# Recognizing a Mixed Surface on a Spore Photoproduct Lyase Family Protein

A surface that mixes exposed aromatic rings, charged side chains and open backbone groups poses a difficult chemical problem: a partner has to cover the greasy patches without leaving the neighboring polar groups buried and unpaired. Here a 90-residue minibinder faced such a site on a spore photoproduct lyase family protein from Bacillota.

Target sequence: MEHNDKTEIRFTINIQKVRDNFEVRTANINDRIDASIKAIKSDYPVGFIIAPVFIYDGWKDEYKQILFDLKNKLPSDLKHPLTFEVISHRYTMKAKNIINQIFPDNTLPMTEEERTFKYGQFGYGKYVYPKEELNNLKEFFKTTIEEIFPNGKIKYII

Starting binder: GIRVDVDVSDDDIEVTVELDPDEELTDELVEDIIDAVLRALLENIARRFFSRSDSKSRAIVVSIHENPDGDIEIIVGGFVITISPDNLSN

Predicted starting complex, target first:
């Protein structure tokens, strides 16, 4: 059998602003991309998780740049189609309360007035971006990923 | 009850969740598991990596979602923790 049975390895990526402000001691974005290249060369299926995505002035240009940077670093000879998962930032009130208790001075943008409440299947209500902004985000990522990675597979954008 | 053990390193987060053998997996239990995991993760990360003199933000991004396969995924910083209800229900 030509195909290996290796499990897909998923790597998170985000823009530098999110990594610098809201991720503690994670590998920088370039180191994560380098790790994904090693996995590709070892014949693992590889996926990227763009999460959480924040919407703010200029966000599209920054996320497009990260996708271009990823494309430019990846080898051109891919045995497996890359997969993509995109998750816009969302939070529950319980999660917000826990974060505020542990990190009382945090600057995370969790303002309910700028979000839409959505009832989840596990009894949690969660705050997501309003429908128009979320649809704009979905269209942007679908178009941009298909342009930059025409052979890639988008698992979901939420 | 629920026992949660979290081991955070520079390169990895390992989460172990143990349930009593006869405990039924209900929506309420799943919610309690998510809350317990989140609290254990954030407290562990804050204890190990928090610095008052650091010029960076003193917060960790968290996002929780359900993927199409029915698994619960917790994004904490740059890490993804996946909780599969099927794996919890032995």
């Amino acid at each position: 059998m030509e195909h290996n049975d290796k499990t897909e390895i998923r790597f998170t990526i985000n823009i530098q602003k999110v990594r610098d402000n809201f991720e503690v001691r994670t590998a920088n974005i370039n180191d994560r991309i380098d790790a994904s290249i090693k996995a590709i060369k070892s014949d693992y299926p590889v996926g990227f998780i763009i999460a959480p995505v924040f919407i703010y002035d200029g966000w599209k240009d920054e996320y497009k740049q990260i996708l271009f940077d990823l494309k430019n670093k990846l080898p051109s000879d891919l045995k497996h189609p890359l997969t993509f998962e995109v998750i816009s930032h969302r939070y529950t009130m319980k999660a917000k309360n826990i974060i505020n208790q542990i990190f009382p001075d945090n600057t995370l943008p969790m303002t309910e007035e700028e979000r839409t409440f959505k009832y989840g299947q596990f009894g949690y209500g969660k705050y997501v971006y309003p429908k128009e902004e979320l649809n704009n985000l979905k269209e942007f990522f679908k178009t941009t990923i298909e342009e930059i990675f025409p052979n890639g597979k988008i698992k979901y954008i939420i | 009850g629920i026992r949660v053990d979290v081991d955070v390193s520079d390169d990895d987060i390992e989460v172990t969740v143990e349930l009593d053998p006869d405990e039924e997996l209900t929506d309420e239990l799943v919610e309690d598991i998510i809350d317990a995991v989140l609290r254990a993760l954030l407290e562990n990360i804050a204890r190990r990596f928090f610095s008052r003199s650091d010029s960076k933000s003193r917060a960790i991004v968290v996002s929780i979602h359900e993927n199409p396969d029915g698994d619960i995924e917790i994004i904490v910083g740059g890490f993804v923790i996946t909780i599969s209800p099927d794996n919890l229900s032995n």

Structures and outcomes alike were computed rather than measured, with each effect resting on a structure prediction model's assessment of the interface. Every round applied its swaps to the current lead, the best binder up to that point.

## The first helix and the loop before the third strand

The first round paired p.Val30Tyr with p.Ala46Tyr, and the complex was predicted to be about as stable as before. Both positions lay on the binder's first helix. Tyr30 rested on target Phe122, as valine had, while Tyr46 kept alanine's contact with target Phe103 and also reached Ile102. There was apparently room for large rings but little reward for them, so the starting design remained the current lead.

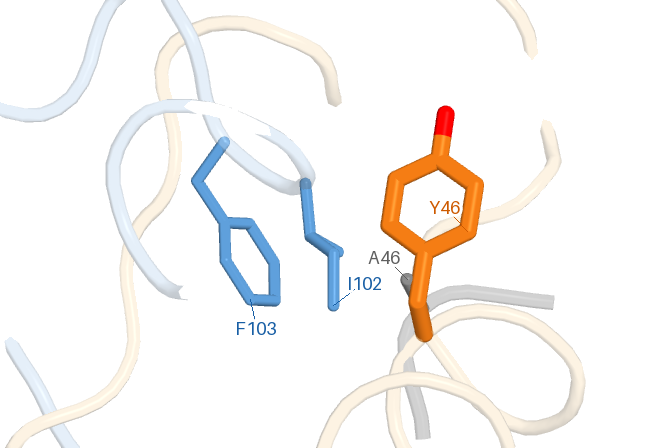
The p.Ala46Tyr swap beside target Ile102 and Phe103, with the old side chain gray, the new one orange and target residues blue. Throughout, dashed lines are the polar contacts of just the one model drawn; the text follows the consensus of the predictions, so the two can differ.

Carrying p.Val61Gln and p.Val80Ala, the binder was computed to bind far less favorably than the current lead. Binder Val61 had nestled among target Phe22, Pro52, Phe54 and Leu108, whereas Val80, on the fifth strand, only grazed the target. The variant could not be placed reliably. Glutamine may have been too long for that pocket, but neither swap was tested alone.

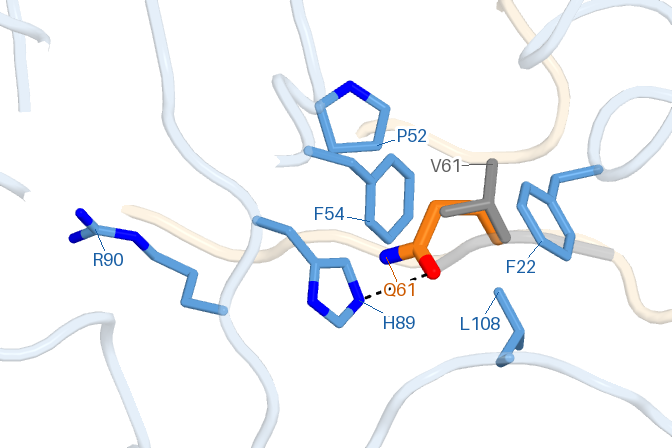
The p.Val61Gln swap among target Phe22, Pro52, Phe54 and Leu108.

With p.Ile60Gly, the target was expected to be held more weakly. This loop isoleucine had bridged target Val24 and Phe103, which glycine scarcely reached. Farther away, binder His65 and Glu73 lost their hydrogen bonds to target Tyr156, suggesting that the isoleucine helped to position the binder as well as to bury nonpolar surface.

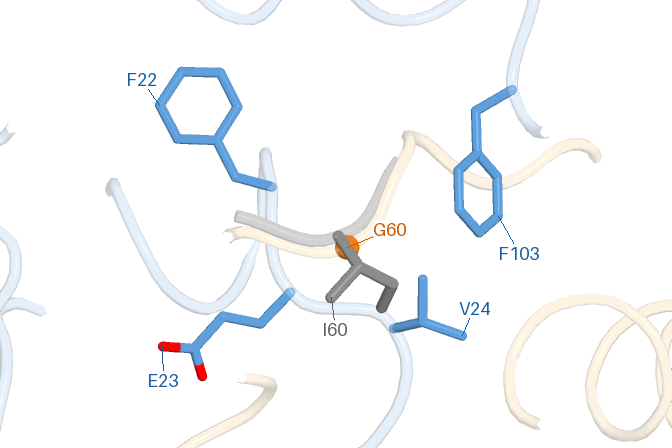
The p.Ile60Gly swap near target Val24 and Phe103.

After p.Phe49Pro, the predicted stability of the complex was about the same. The phenylalanine, at the end of the first helix, had lain against target Val24 and Arg25. Proline merely brushed the arginine, and binder Leu42 lost touch with target Ile99. The ring seemed dispensable, and proline was perhaps tolerated because the helix ended there. The swap was not kept.

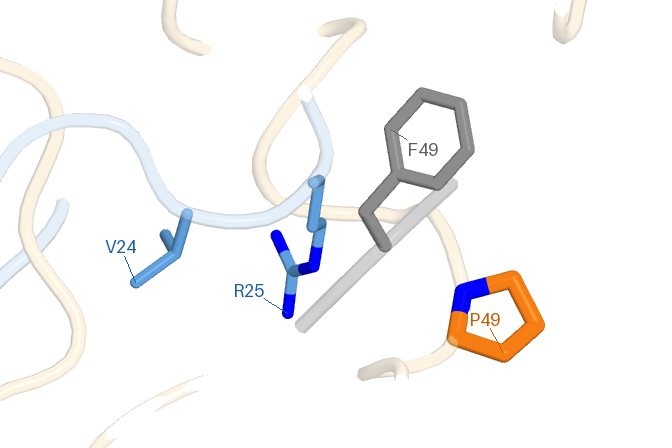
The p.Phe49Pro swap beside target Val24 and Arg25.

## The strands, their loops and the helical face

The binder bearing p.Ile64Tyr and p.Gly78Tyr compared very unfavorably with the current lead in modelled binding. Binder Ile64, on the third strand, had lightly touched target Arg90 and Ala95, and the loop backbone at binder Gly78 had hydrogen-bonded to target Thr12. No dependable arrangement emerged afterward. Either ring could have crowded the interface, or the loop may have needed glycine's conformational freedom.

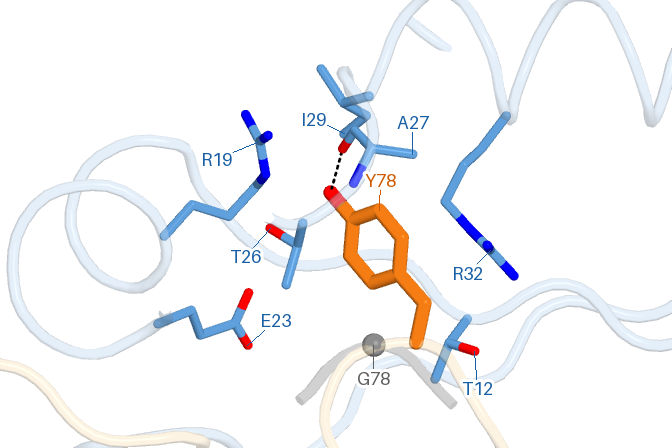
The p.Gly78Tyr swap near target Thr12, Glu23 and Thr26.

Under p.Asp10Arg, p.Ala59Thr and p.Thr82His, the predicted grip on the target was about equally tight. Binder position 10 stayed at the fringe, near target Arg25, despite its reversed charge. Thr59 kept alanine's contacts with target Asn106 and Leu108, adding Phe22 and a hydrogen bond to the Thr107 backbone. Binder His82, however, gave up threonine's hydrogen bond to target Arg10. Gains and losses may have cancelled, and the current lead stood.

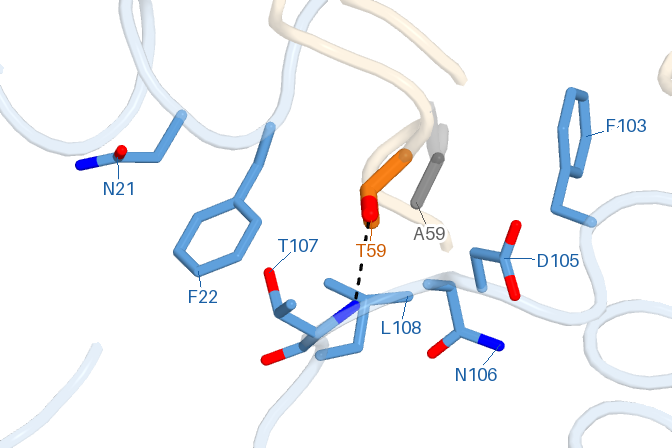
The p.Ala59Thr swap among target Phe22, Asn106, Thr107 and Leu108.

The next round combined p.Glu31Tyr, p.Leu42Tyr and p.Gly78Phe, giving a complex predicted to be far less stable. On the binder's first helix, Glu31 had formed a salt bridge with target Lys94, and Leu42 had met target Ile99. The new geometry was too uncertain to read. An aromatic residue at binder position 78 again accompanied a large loss, although the other swaps could also have caused it.

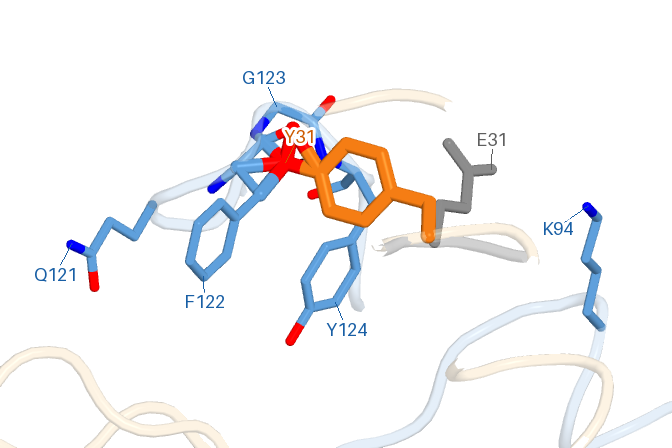
The p.Glu31Tyr swap near target Lys94 and Tyr124.

With p.Leu38Met and p.Ala59Gly, computed binding was comparable to that of the current lead, which was retained. Leucine had touched target Ala95 and Ile98, while methionine kept only Ala95. Glycine exchanged alanine's packing on target Asn106 and Leu108 for glancing contacts around Phe22. The contacts did not explain why these losses cost so little.

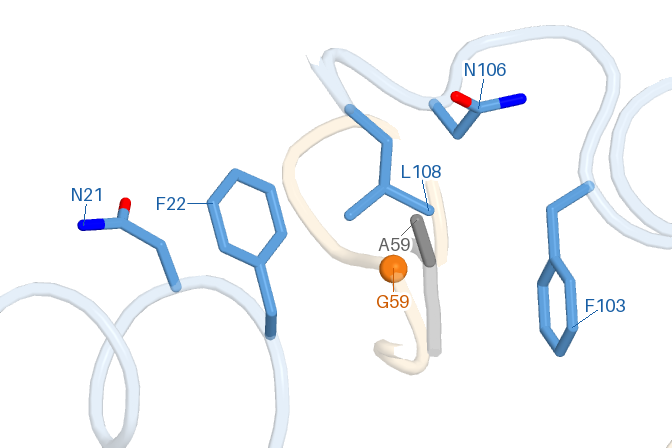
The p.Ala59Gly swap near target Phe22, Asn106 and Leu108.

Given p.Arg58Phe, the binder was expected to hold the target about as tightly as before. The loop arginine had skimmed target Phe103, whereas phenylalanine settled on target Val24. Binder Ile60 lost its own contact with that valine, so one nonpolar partner may simply have replaced another. The swap was set aside.

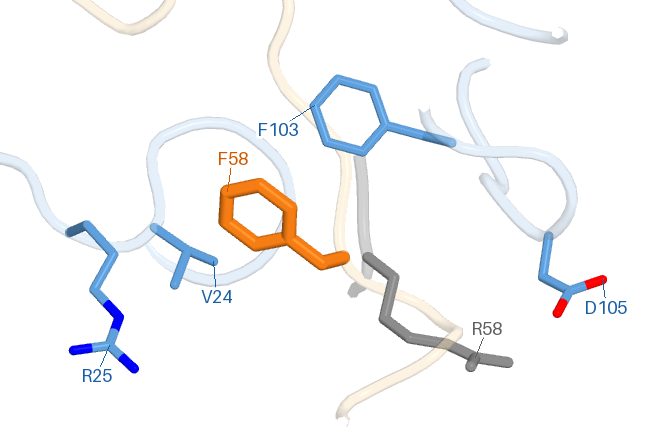
The p.Arg58Phe swap near target Val24 and Phe103.

Once the binder acquired p.Glu73Lys, the modelled complex was far less stable. On the fourth strand, the glutamate had formed a salt bridge with target Arg10 and a hydrogen bond with target Tyr156, despite lying close to target Glu85. That nearby acid might have welcomed lysine, yet no convincing placement was found. Pairing with the arginine probably mattered more than relieving repulsion between the acids.

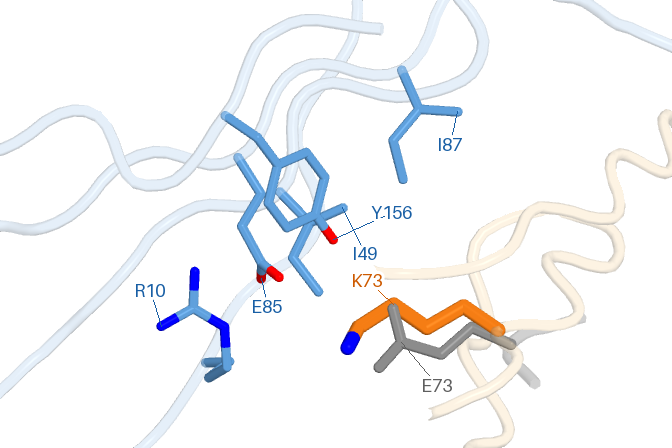
The p.Glu73Lys swap among target Arg10, Glu85 and Tyr156.

## The second helix and the stretch beyond it

Carrying p.Ser55Arg, p.Lys56Arg and p.Val61Ser, the binder was computed to bind far more favorably, and it became the current lead. Positions 55 and 56, on its second helix, had made no persistent contact. Now Arg55 lay against target Phe103, and Arg56 met target Pro104 and Asp105, engaging the aspartate through both a salt bridge and a hydrogen bond between backbones.

Binder Ser61 surrendered most of valine's packing but kept the backbone pairing with target Phe22, and it added another hydrogen bond to that backbone. A small hydroxyl side chain plausibly fitted where glutamine might not have, though the gain could not be assigned to any one swap.

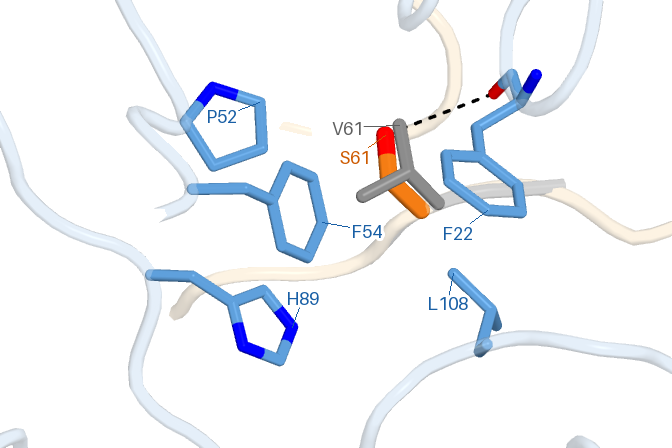
The p.Val61Ser swap near target Phe22, Pro52 and Phe54.

With p.His65Phe, the predicted hold on the target weakened. Phenylalanine preserved this third-strand position's packing against target Ile87, Tyr156 and Ile158, but lacked histidine's ring nitrogens and lost the hydrogen bond to the tyrosine. Links from binder Val62 to target His89 and from binder Glu66 to target Lys126 also disappeared. Ring packing alone seemed insufficient, and histidine stayed.

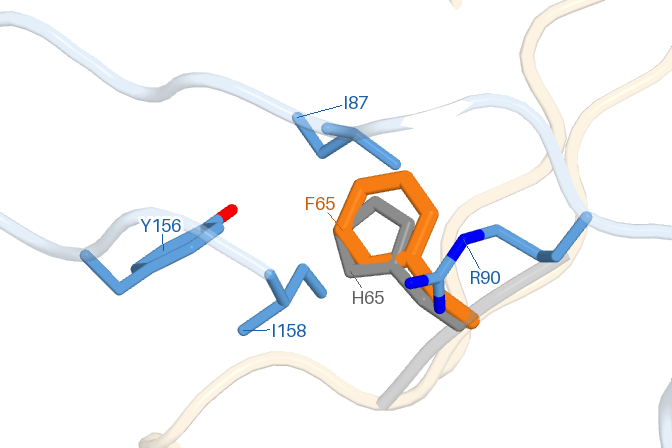
The p.His65Phe swap against target Ile87, Tyr156 and Ile158.

## Nonpolar patches along the first helix and the last loop

Following p.Leu38Val, the complex was predicted to be more stable, and the swap joined the current lead. Valine touched target Ala95 and Ile98, just as leucine had. Elsewhere, binder Ile64 gained a backbone-to-backbone hydrogen bond with target Arg90, while several packing contacts came and went. Since the longer methionine had brought no gain in its paired round, a shorter side chain may have let the neighboring strand seat more closely.

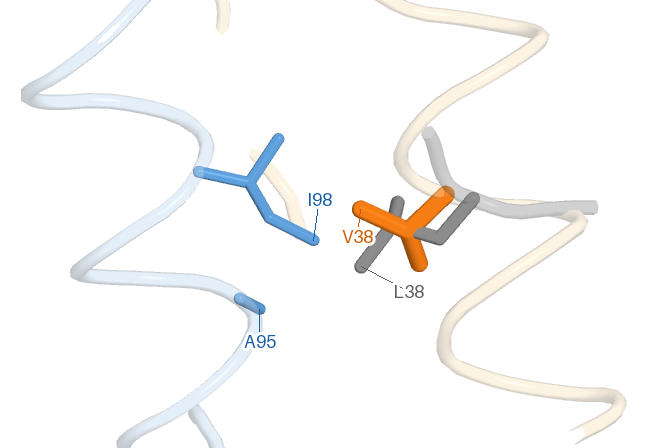
The p.Leu38Val swap beside target Ala95 and Ile98.

The binder with p.Pro85Leu roughly matched the current lead in computed binding and did not replace it. Proline and leucine both leaned on target Phe122 from this loop, which suggested that either offered enough nonpolar surface for the ring.

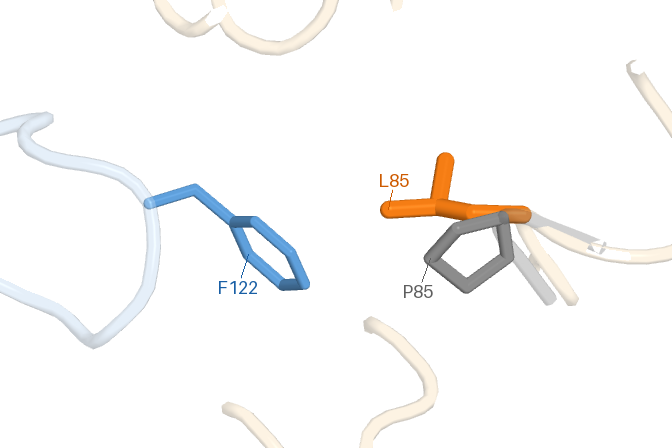
The p.Pro85Leu swap beside target Phe122.

With p.Ile45Leu and p.Phe49Tyr, the target was expected to be held more tightly, and both swaps were carried forward. Each position touched target Val24 before and after. Binder Leu42 gained contact with target Ile102, and binder His65 regained packing on target Tyr156, although a few other contacts lapsed. Leucine's greater preference for helices may have refined the fit. The earlier tolerance of proline at position 49 argued against an essential ring there, but the two contributions were not separated.

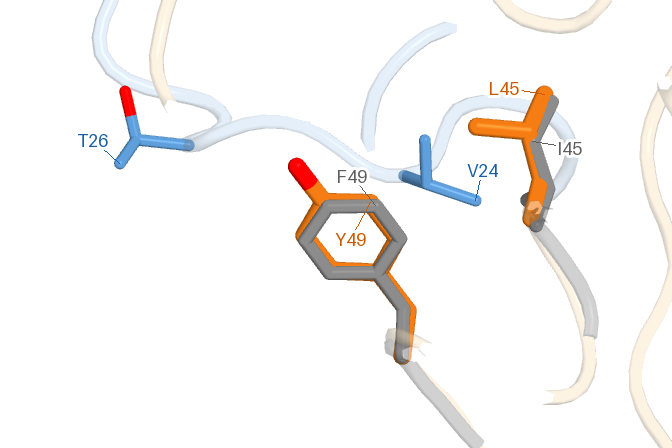
The p.Phe49Tyr and p.Ile45Leu swaps near target Val24 and Thr26.

## Around the target's Gly120 to Lys126 segment

After p.Glu66Asp, the modelled complex was about as stable as before. Both acids, on the binder's third strand, formed a salt bridge with target Lys126 and hydrogen bonds to target Tyr124 and the Gln121 backbone. The shorter aspartate lost packing on target Gly120 and Phe122, implying that the carboxylate mattered more than chain length. Glutamate was retained.

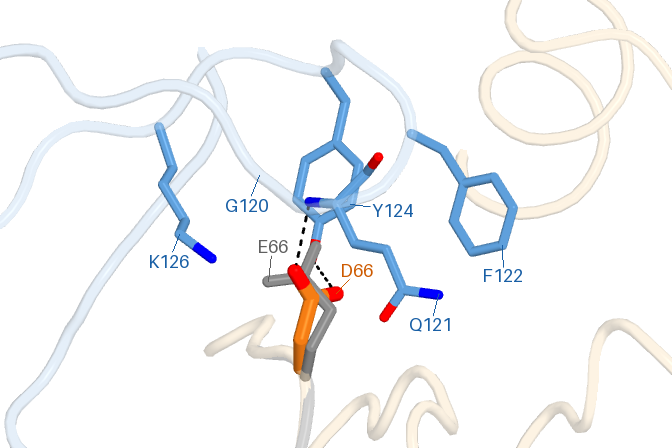
The p.Glu66Asp swap among target Gln121, Tyr124 and Lys126.

When p.His65Lys accompanied p.Glu66Asp, computed binding was less favorable than for the current lead. Lysine still lay against target Ile87, Tyr156 and Ile158 but, like phenylalanine, made no hydrogen bond to the tyrosine. The bond from binder Val62 to target His89 vanished again, as did one from binder Ser61 to target Phe22. Because aspartate alone had been neutral, replacing histidine was the likely cause.

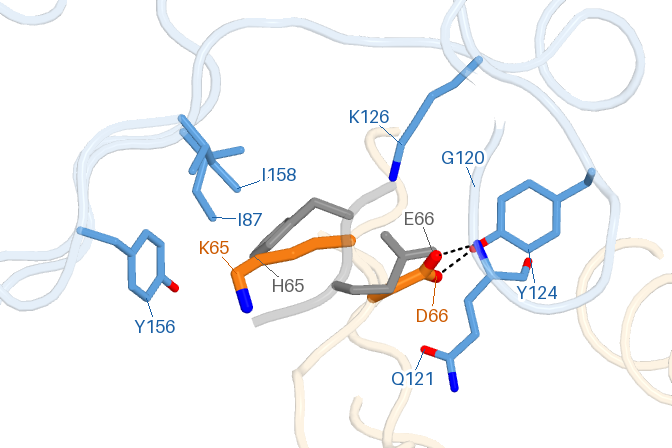
The p.Glu66Asp and p.His65Lys swaps near target Ile87, Lys126 and Tyr156.

Under p.Asp27Pro, p.Asp32Glu and p.Asn87Glu, the predicted hold was about equally tight, and none was adopted. On the first helix, Pro27 touched target Gly123 where aspartate had touched target Phe122. Binder positions 32 and 87 made no lasting contact in either form, consistent with a place outside the interface.

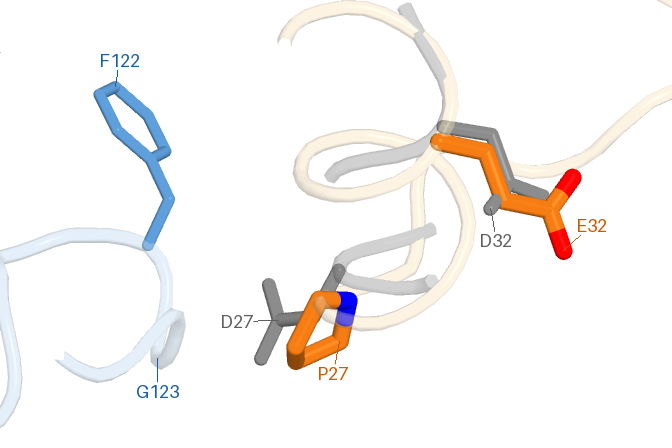
The p.Asp27Pro and p.Asp32Glu swaps with target Phe122 and Gly123.

## The interface as a whole

The best design carried p.Leu38Val, p.Ile45Leu, p.Phe49Tyr, p.Ser55Arg, p.Lys56Arg and p.Val61Ser. Its interface was modelled with confidence, and its predicted binding was far better than that of the starting binder.

Final binder: GIRVDVDVSDDDIEVTVELDPDEELTDELVEDIIDAVVRALLENLARRYFSRSDRRSRAISVSIHENPDGDIEIIVGGFVITISPDNLSN

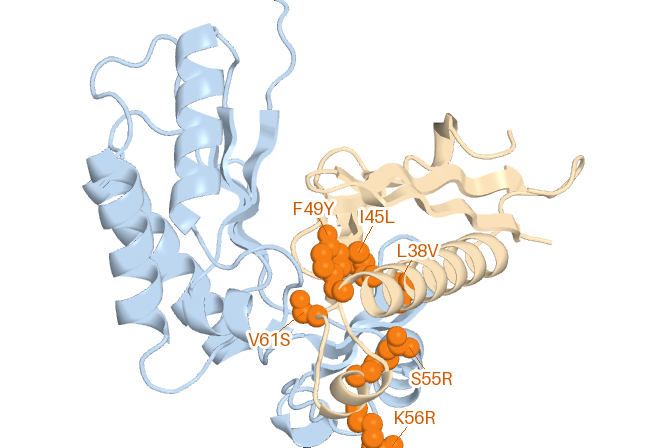
The final complex, with the target pale blue, the binder pale orange and side chains that differ from the start as orange spheres.

The predictions favored a binder that combined nonpolar cover with well-placed polar partners. Single swaps supported a nonpolar side chain at binder position 60 between target Val24 and Phe103, histidine at 65 to pack and hydrogen-bond with target Tyr156, an acid at 73 facing target Arg10, and compact valine at 38 against target Ala95. Either acid served at 66, opposite target Lys126. Arginines at 55 and 56, beside target Phe103 and Asp105, were favored as a group with serine at 61, as was the pair of leucine at 45 and tyrosine at 49 over target Val24.

The predictions disfavored glycine at binder position 60, lysine at 73, and replacements at 65 that forfeited the hydrogen bond. Aromatic residues at 78 and glutamine at 61 also looked best avoided, although that evidence came only from combined swaps.